# Side-chain edits to an antibody against an Enterococcus KTSC domain-containing protein

Target sequence: MDMIPVSSSNMVAAGYDSSSQELTVQFQNGAYTHLGVPQYVYDGLMSSPSKGSYYHQNIKRYPYRHGY

Starting antibody Fv: VH: QVQLQQSGPRLVRPSQTLSLTCAISGDSVKTSFVAWSWIRQSPSRGLEWLGRTGYLNRWYNDYAVSVKSRITVNPDTSRNQFTLQLNSVTPEDTALYYCARSIWLSNTLFLDYWGQGTLVTVSS VL: QSALTQPASVSGSPGQSITISCTGTSSDIGDYNDVTWYQQHPDKAPKVLLYYVNKRASGVSSRFSGSKSGNTASLTISGLQAEDQADYHCSSDNLRRAYVFGGGTKLTVL

Predicted starting complex, target first:
């Protein structure tokens, strides 16, 4: 999974694997891998002007594990 | 209606493995977008989430840092249940153990169905 | 070593309103709405009351309401009844420390 740096106050980078539907978000203090995430949700994150707000409104509903 | 029924021994010797089982009715251990958690409660630590197992395209686990080196949570699809194994227990692992369903709803993670609880004492 | 701070106990009389606080950090509560409240009667498992700060779980009385201000979430019970005597726990999905609970608050109805 290729992690792409993002411009955000708390989110450092994000990456997506379409074959597994896993979205990994790297925050300054840890990483979280969300599961079953559709491609359009990742695309929305990457195009969002506020990545932190988008994450909390659209991504936290997906189950996750800590780390990659 | 989802119901969780716990079973397992109530007394465990120090250094042994604590093993508990949670049987599920009204749902499946393999249901996507939920997960199956173990929690414990003691007077000194209150409620403490330990770990979970779930299925979403593949099986996954997530464990609390405090127990990560000693814990395993396994699903059993044939019996529609999941288990807790906690290795190398000490008296500090004495607690009331619960299983519960974890659900992600409205951008909130919470535990909507709980088992009845099993008091496990770790003592020689 | 609770990540979320609750008062150890609160009390009230039937018919009154009481509020139970749950204080964390900005990453626990202040910046986000991932706050859940559980009610636990003696010798029973916890039962969810509210999630997402103020959304009531199915079958939960409208006497239970939630709010937050800054880093503090609050559970308010109006029209206090004897059956409300229980322990109350808040929780947050603090992604840095996983799922965390408050220390719990014992509510006594006088």

The target was a KTSC domain-containing protein from Enterococcus. In the starting model, the heavy chain lay against target L35, G36 and the stretch from R61 to H66, which runs from a loop into a strand. The light chain met target N29, Y32, the helical Y55 and H56, and K60, and it shared Y64 and H66 with the heavy chain. The site thus mixed aromatic and aliphatic surface with charged groups and accessible backbone.

Numbering is sequential along each chain and follows no antibody scheme. All structures and binding outcomes here were computed, and nothing was measured. Each step was compared with the reference, the best design up to that point.

## Step 1: W to I at heavy-chain position 104

Heavy-chain W104, in CDR-H3, rested against target R61, Y62, P63 and Y64. The binder with isoleucine there was predicted to underperform the reference by a wide margin.

The variant could not be placed reliably on the target, so its contacts were unknown. A small branched side chain probably could not replace the broad indole ring across this stretch. W104 stayed.

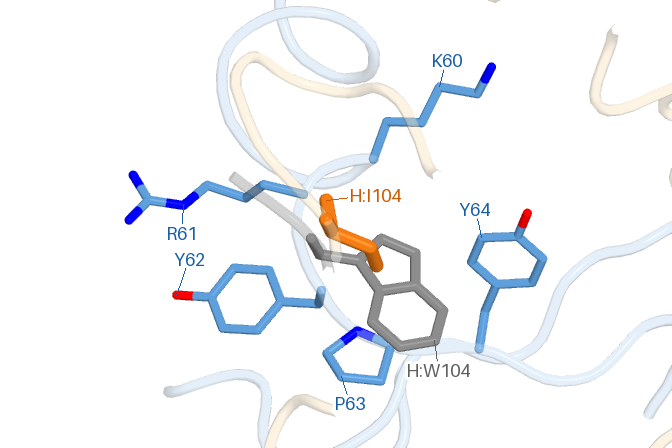
W to I at heavy-chain position 104, with the old side chain in gray, the new one in orange and target K60 through Y64 in blue. Throughout, dashed lines are the polar contacts of just the one model drawn; the text follows the consensus of the predictions, so the two can differ.

## Step 2: Y to F at light-chain position 32

Light-chain Y32, in CDR-L1, touched target H56. Predicted affinity for the phenylalanine variant went up, and it became the reference.

F32 kept H56 and also reached target K60. Elsewhere, heavy-chain N57 gained a hydrogen bond to the target S20 backbone, while heavy-chain W104 lost target Y62 and heavy-chain N107 lost its bond to the target Q57 backbone. Removing the hydroxyl may have let the ring settle against the lysine's hydrocarbon stem.

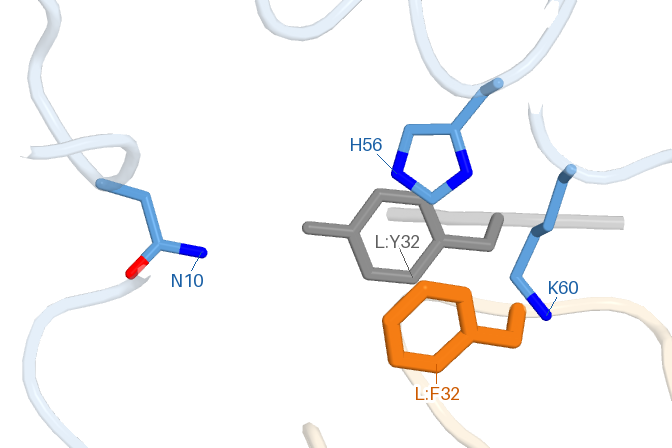
Y to F at light-chain position 32, with target N10, H56 and K60.

## Step 3: F to W at heavy-chain position 33

Heavy-chain F33, in CDR-H1, sat against target P63. Modelled binding with tryptophan held about level.

The larger ring added target Y62, but the backbone of light-chain N94 lost a hydrogen bond to target H66. Either aromatic ring seemed sufficient to cover the proline, and F33 was retained.

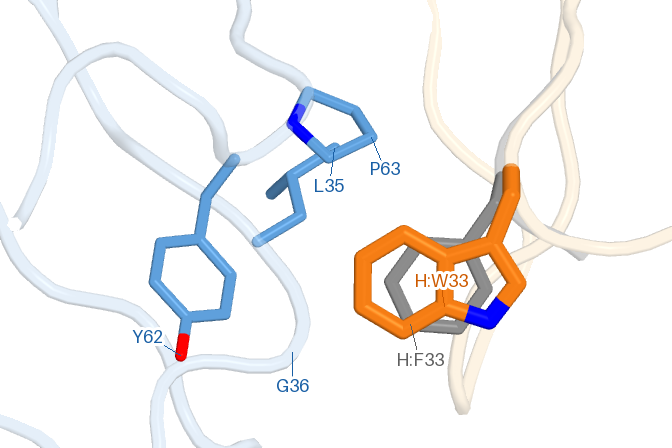
F to W at heavy-chain position 33, near target L35, G36, Y62 and P63.

## Step 4: L to Q at heavy-chain position 56, Y to P at heavy-chain position 60, Y to F at light-chain position 99

In CDR-H2, heavy-chain L56 contacted target L35 and P63, and heavy-chain Y60 also leaned on L35. Light-chain Y99, in CDR-L3, only grazed target H66. Together, the edits made the binder's predicted hold far looser, and all were dropped.

No dependable model of the complex emerged. Glutamine put a polar amide where leucine had met nonpolar surface, and proline removed an aromatic ring while constraining the backbone. Either could have hurt, but this step did not separate the edits.

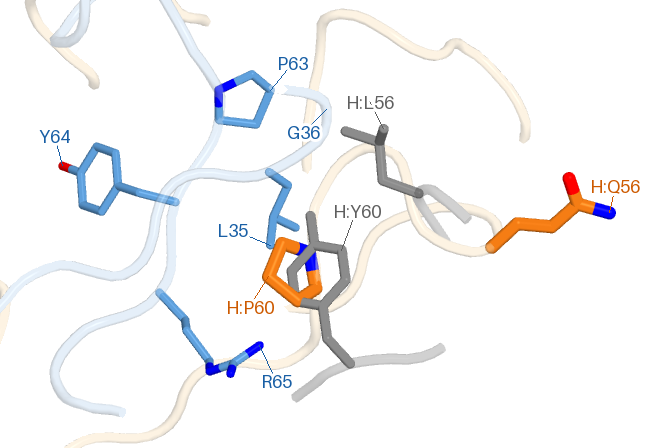
L to Q at heavy-chain position 56 and Y to P at heavy-chain position 60, with target L35, G36, P63, Y64 and R65.

## Step 5: N to Y at heavy-chain position 57

Heavy-chain N57, in CDR-H2, hydrogen-bonded to target Q21 and the S20 backbone. Putting tyrosine there was expected to make binding weaker.

Y57 lay against Q21 and still bonded to it, but the S20 bond was gone. The compact amide probably suited this polar edge better than a long ring did. N57 remained.

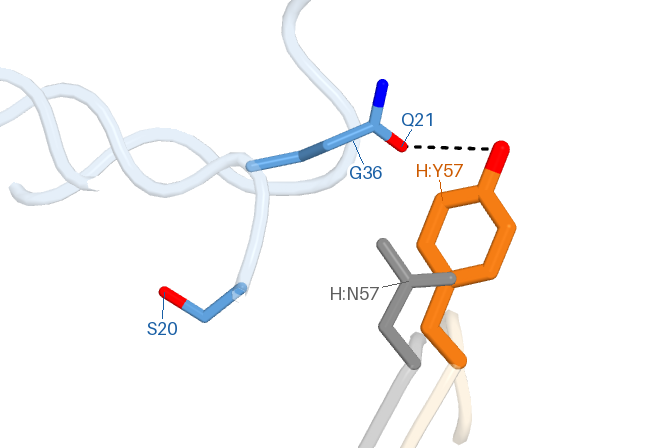
N to Y at heavy-chain position 57, beside target S20, Q21 and G36.

## Step 6: L to M at light-chain position 95

Light-chain L95, in CDR-L3, covered target F27 and N29 through Y32, and its backbone hydrogen-bonded to that tyrosine. The likely effect of methionine was that binding got neither stronger nor weaker in the model.

M95 kept these contacts except A31, while light-chain N94 lost its backbone bond to target H66. The patch appeared to accept either nonpolar side chain, and the reference kept leucine.

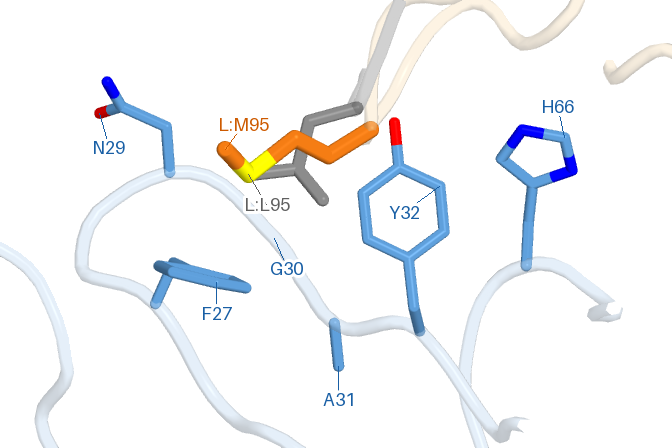
L to M at light-chain position 95, with target F27, N29 through Y32, and H66.

## Step 7: N to T at heavy-chain position 57, A to N at light-chain position 98, Y to H at light-chain position 99

Heavy-chain N57 bonded to target S20 and Q21. In CDR-L3, light-chain A98 sat against target H66, which light-chain Y99 merely brushed. The binder with these edits was predicted to fall far short of the reference, so none was kept.

T57 lost the hydrogen bonds, N98 contacted and hydrogen-bonded to H66, and H99 stayed peripheral. Heavy-chain L56 also traded target P63 for G36. Lost bonding at position 57 or crowding at 98 might have contributed, though neither was isolated. Gaining a hydrogen bond did not rescue the combination.

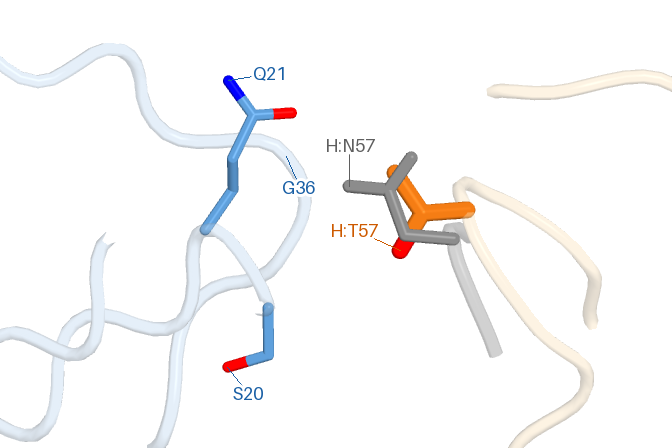
N to T at heavy-chain position 57, with target S20, Q21 and G36.

## Step 8: D to M at light-chain position 31

Light-chain D31, in CDR-L1, had only glancing contact with target H56. Predicted affinity for the methionine variant rose, making it the new reference.

M31 lay against target F27. New hydrogen bonds joined light-chain S27 to target N29 and the heavy-chain N107 backbone to target K60. Meanwhile, N107 no longer rested on target R61, and heavy-chain N57 lost its bond to target S20, so that bond was apparently dispensable. The gain plausibly came from exchanging a little-used charge for a flexible nonpolar side chain that could reach an aromatic ring.

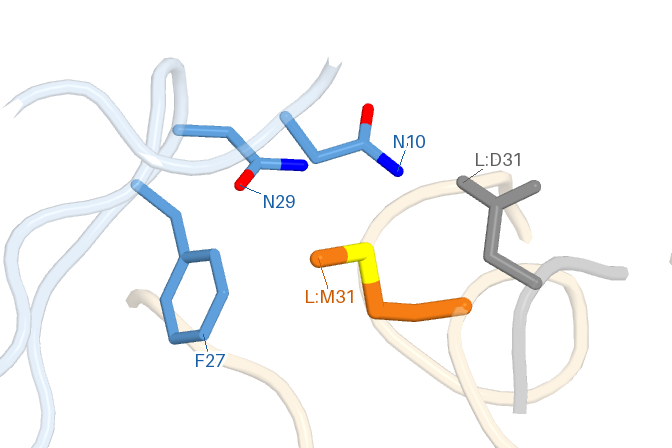
D to M at light-chain position 31, with the old binder overlaid on the new pose near target N10, F27 and N29.

## Step 9: R to H at heavy-chain position 58

Heavy-chain R58, in CDR-H2, formed a salt bridge with target E22 while lying near the like-charged target R65. Computed binding with histidine worsened.

H58 touched E22 and hydrogen-bonded to it, but the salt bridge disappeared. Histidine is shorter and mostly neutral, and the lost reach or charge presumably outweighed any relief from repulsion. R58 stayed.

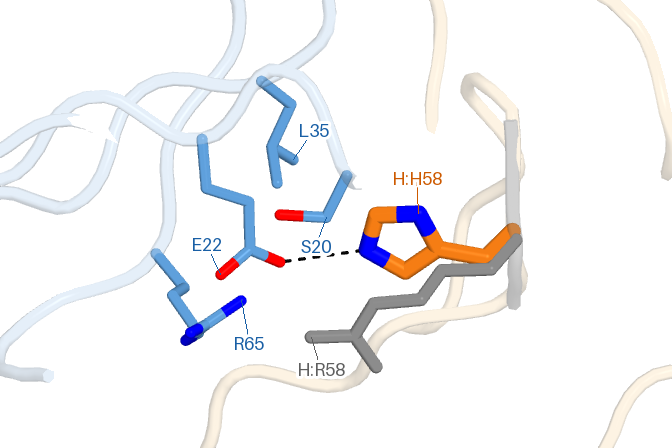
R to H at heavy-chain position 58, among target S20, E22, L35 and R65.

## Step 10: Y to V at heavy-chain position 60

Heavy-chain Y60 leaned on target L35. With valine, the binder's predicted hold was looser, and the edit was set aside.

V60 still met L35 and added target R65, so the contacts alone did not explain the result. The broad ring may have covered the leucine better or supported CDR-H2, which would also fit the proline-containing variant.

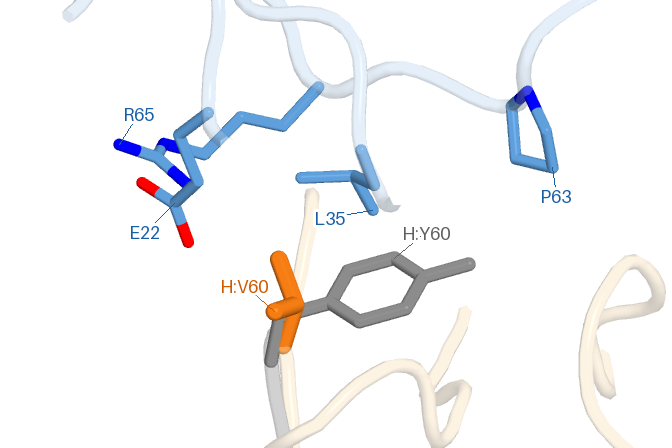
Y to V at heavy-chain position 60, with target E22, L35, P63 and R65.

## Step 11: L to M at heavy-chain position 56, L to V at heavy-chain position 109, A to G at light-chain position 98

Heavy-chain L56 touched target L35 and P63, heavy-chain L109 in CDR-H3 touched target Y64, and light-chain A98 touched target H66. Adding these edits was expected to make binding tighter, and all were carried into the reference.

M56 spanned target L35, G36 and P63, while the smaller V109 and G98 scarcely reached their old partners. Light-chain Y52 gained contact with target H56. Heavy-chain R58 moved against target S20, leaving both the E22 salt bridge and the R65 repulsion behind. Methionine's flexibility or the room freed by smaller residues may have improved the fit, but no single edit could be credited.

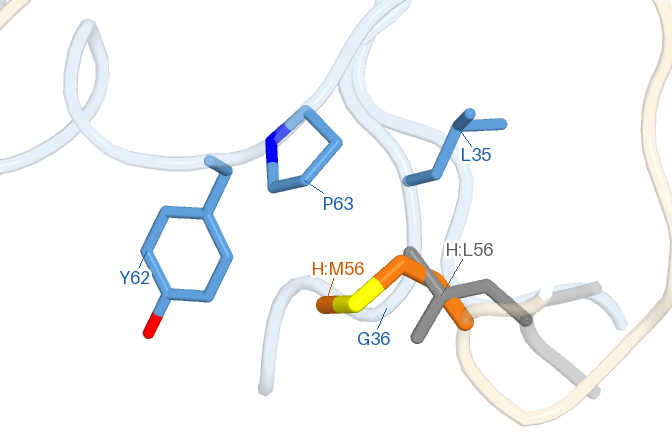
L to M at heavy-chain position 56, with target L35, G36, Y62 and P63.

## Step 12: N to D at heavy-chain position 61

Heavy-chain N61, in CDR-H2, lay at the fringe of target R65. The binder with aspartate was predicted to roughly match the reference.

D61 was just as marginal, probably too distant for its charge to pair with the arginine. The edit was not kept.

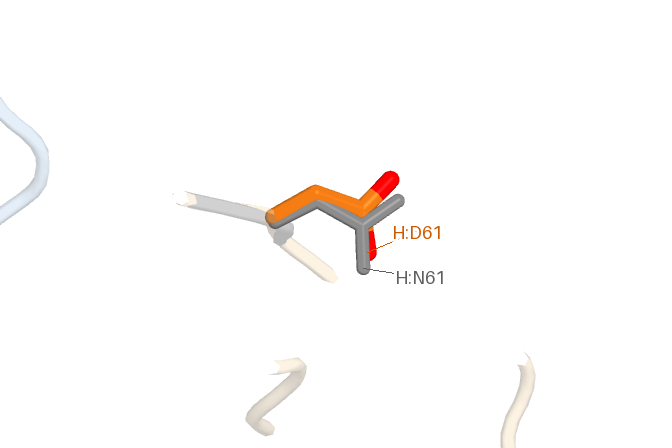
N to D at heavy-chain position 61, with no target residue close enough to draw.

## Step 13: N to Y at heavy-chain position 61, F to I at light-chain position 32, N to L at light-chain position 94

Heavy-chain N61 skimmed target R65, and light-chain F32 by now nestled among target F27, Y32, Y55 and K60. The backbone of light-chain N94, in CDR-L3, bonded to target H66. The predicted effect of the edits was weaker binding, so the reference stood.

Y61 remained marginal and L94 kept the backbone bond, but I32 had no consistent target contact. Light-chain M31 left target F27, and the hydrogen bonds gained in step 8 vanished, although light-chain L95 gained contact with target A31 and a backbone bond to target Y32. Losing the F32 ring was the likeliest cause, though it was not tested alone.

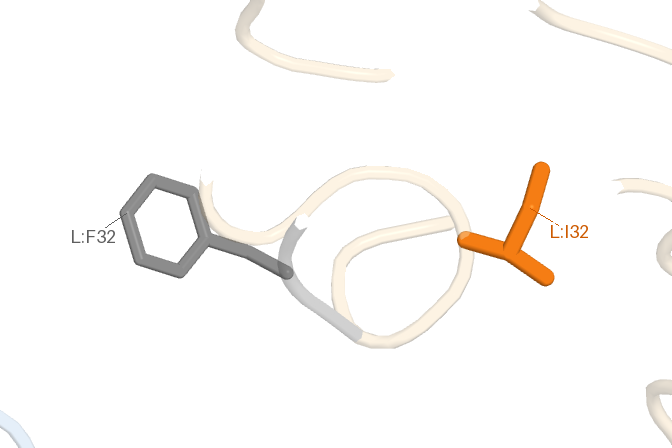
F to I at light-chain position 32, with the old binder overlaid on the new pose and no target residue near enough to draw.

## Step 14: Y to P at light-chain position 99

Light-chain Y99 made only faint contact with target H66. Predicted affinity for the proline variant stayed about the same.

P99 was equally peripheral, while light-chain Y52 and D93 no longer rested against target H56 and Y32, respectively. The ring at 99 seemed to contribute little, which pointed toward the other edits in steps 4 and 7. Y99 was retained.

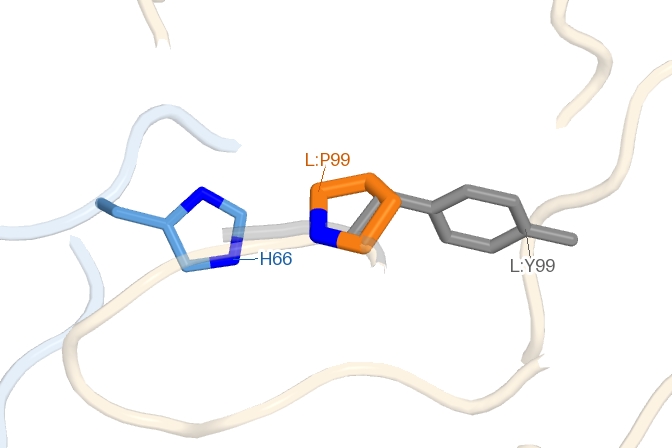
Y to P at light-chain position 99, beside target H66.

## Step 15: D to I at light-chain position 93

Light-chain D93, in CDR-L3, hydrogen-bonded to target Y32, Y64 and H66 and lay against both tyrosines. Modelled binding with isoleucine worsened.

I93 still touched the tyrosines, but its side chain could form no hydrogen bonds. These aromatic residues apparently needed a partner for their polar groups, and D93 stayed.

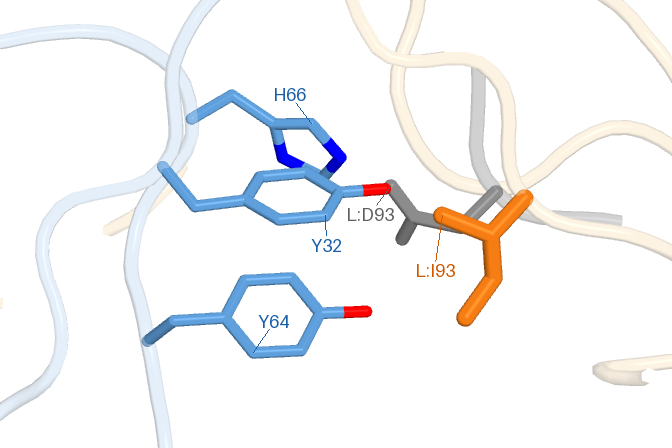
D to I at light-chain position 93, with target Y32, Y64 and H66.

## The best design

The reference established in step 11 was the best overall: VH: QVQLQQSGPRLVRPSQTLSLTCAISGDSVKTSFVAWSWIRQSPSRGLEWLGRTGYMNRWYNDYAVSVKSRITVNPDTSRNQFTLQLNSVTPEDTALYYCARSIWLSNTVFLDYWGQGTLVTVSS VL: QSALTQPASVSGSPGQSITISCTGTSSDIGMFNDVTWYQQHPDKAPKVLLYYVNKRASGVSSRFSGSKSGNTASLTISGLQAEDQADYHCSSDNLRRGYVFGGGTKLTVL

It carried heavy-chain M56 and V109 with light-chain M31, F32 and G98. Its predicted binding was far better than that of the start, and its interface was modelled with confidence.

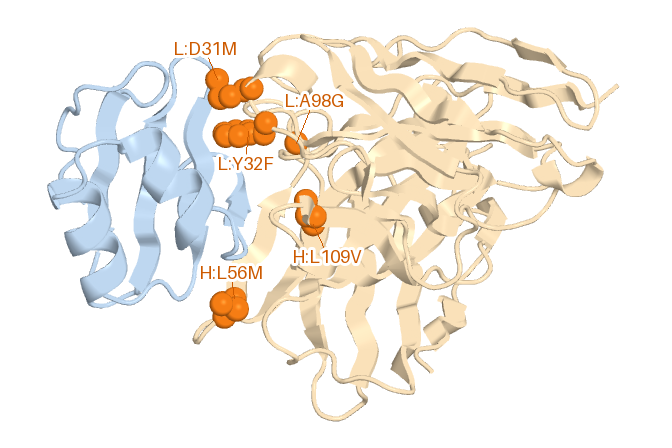
The final complex, with the target in pale blue, the binder in pale orange and side chains that differ from the start as orange spheres.

## What this target wants from a binder

The predictions favored broad aromatic rings at heavy-chain 104 over target P63 and Y64, and at heavy-chain 60 against target L35. They preferred phenylalanine at light-chain 32, among target F27, Y32, Y55 and K60. Flexible nonpolar side chains suited the neighboring surfaces: methionine at light-chain 31, leucine or methionine at light-chain 95 and, within a combined edit, methionine at heavy-chain 56.

Among polar residues, they favored aspartate at light-chain 93 for target Y32, Y64 and H66, asparagine at heavy-chain 57 beside target Q21, and arginine over histidine at heavy-chain 58. Heavy-chain 33 accepted either ring tried, and the single edits at peripheral heavy-chain 61 and light-chain 99 made little difference.

The predictions argued against replacing well-seated rings with small branched side chains, putting a bulky ring at heavy-chain 57, and making light-chain 93 nonpolar merely because its partners were aromatic.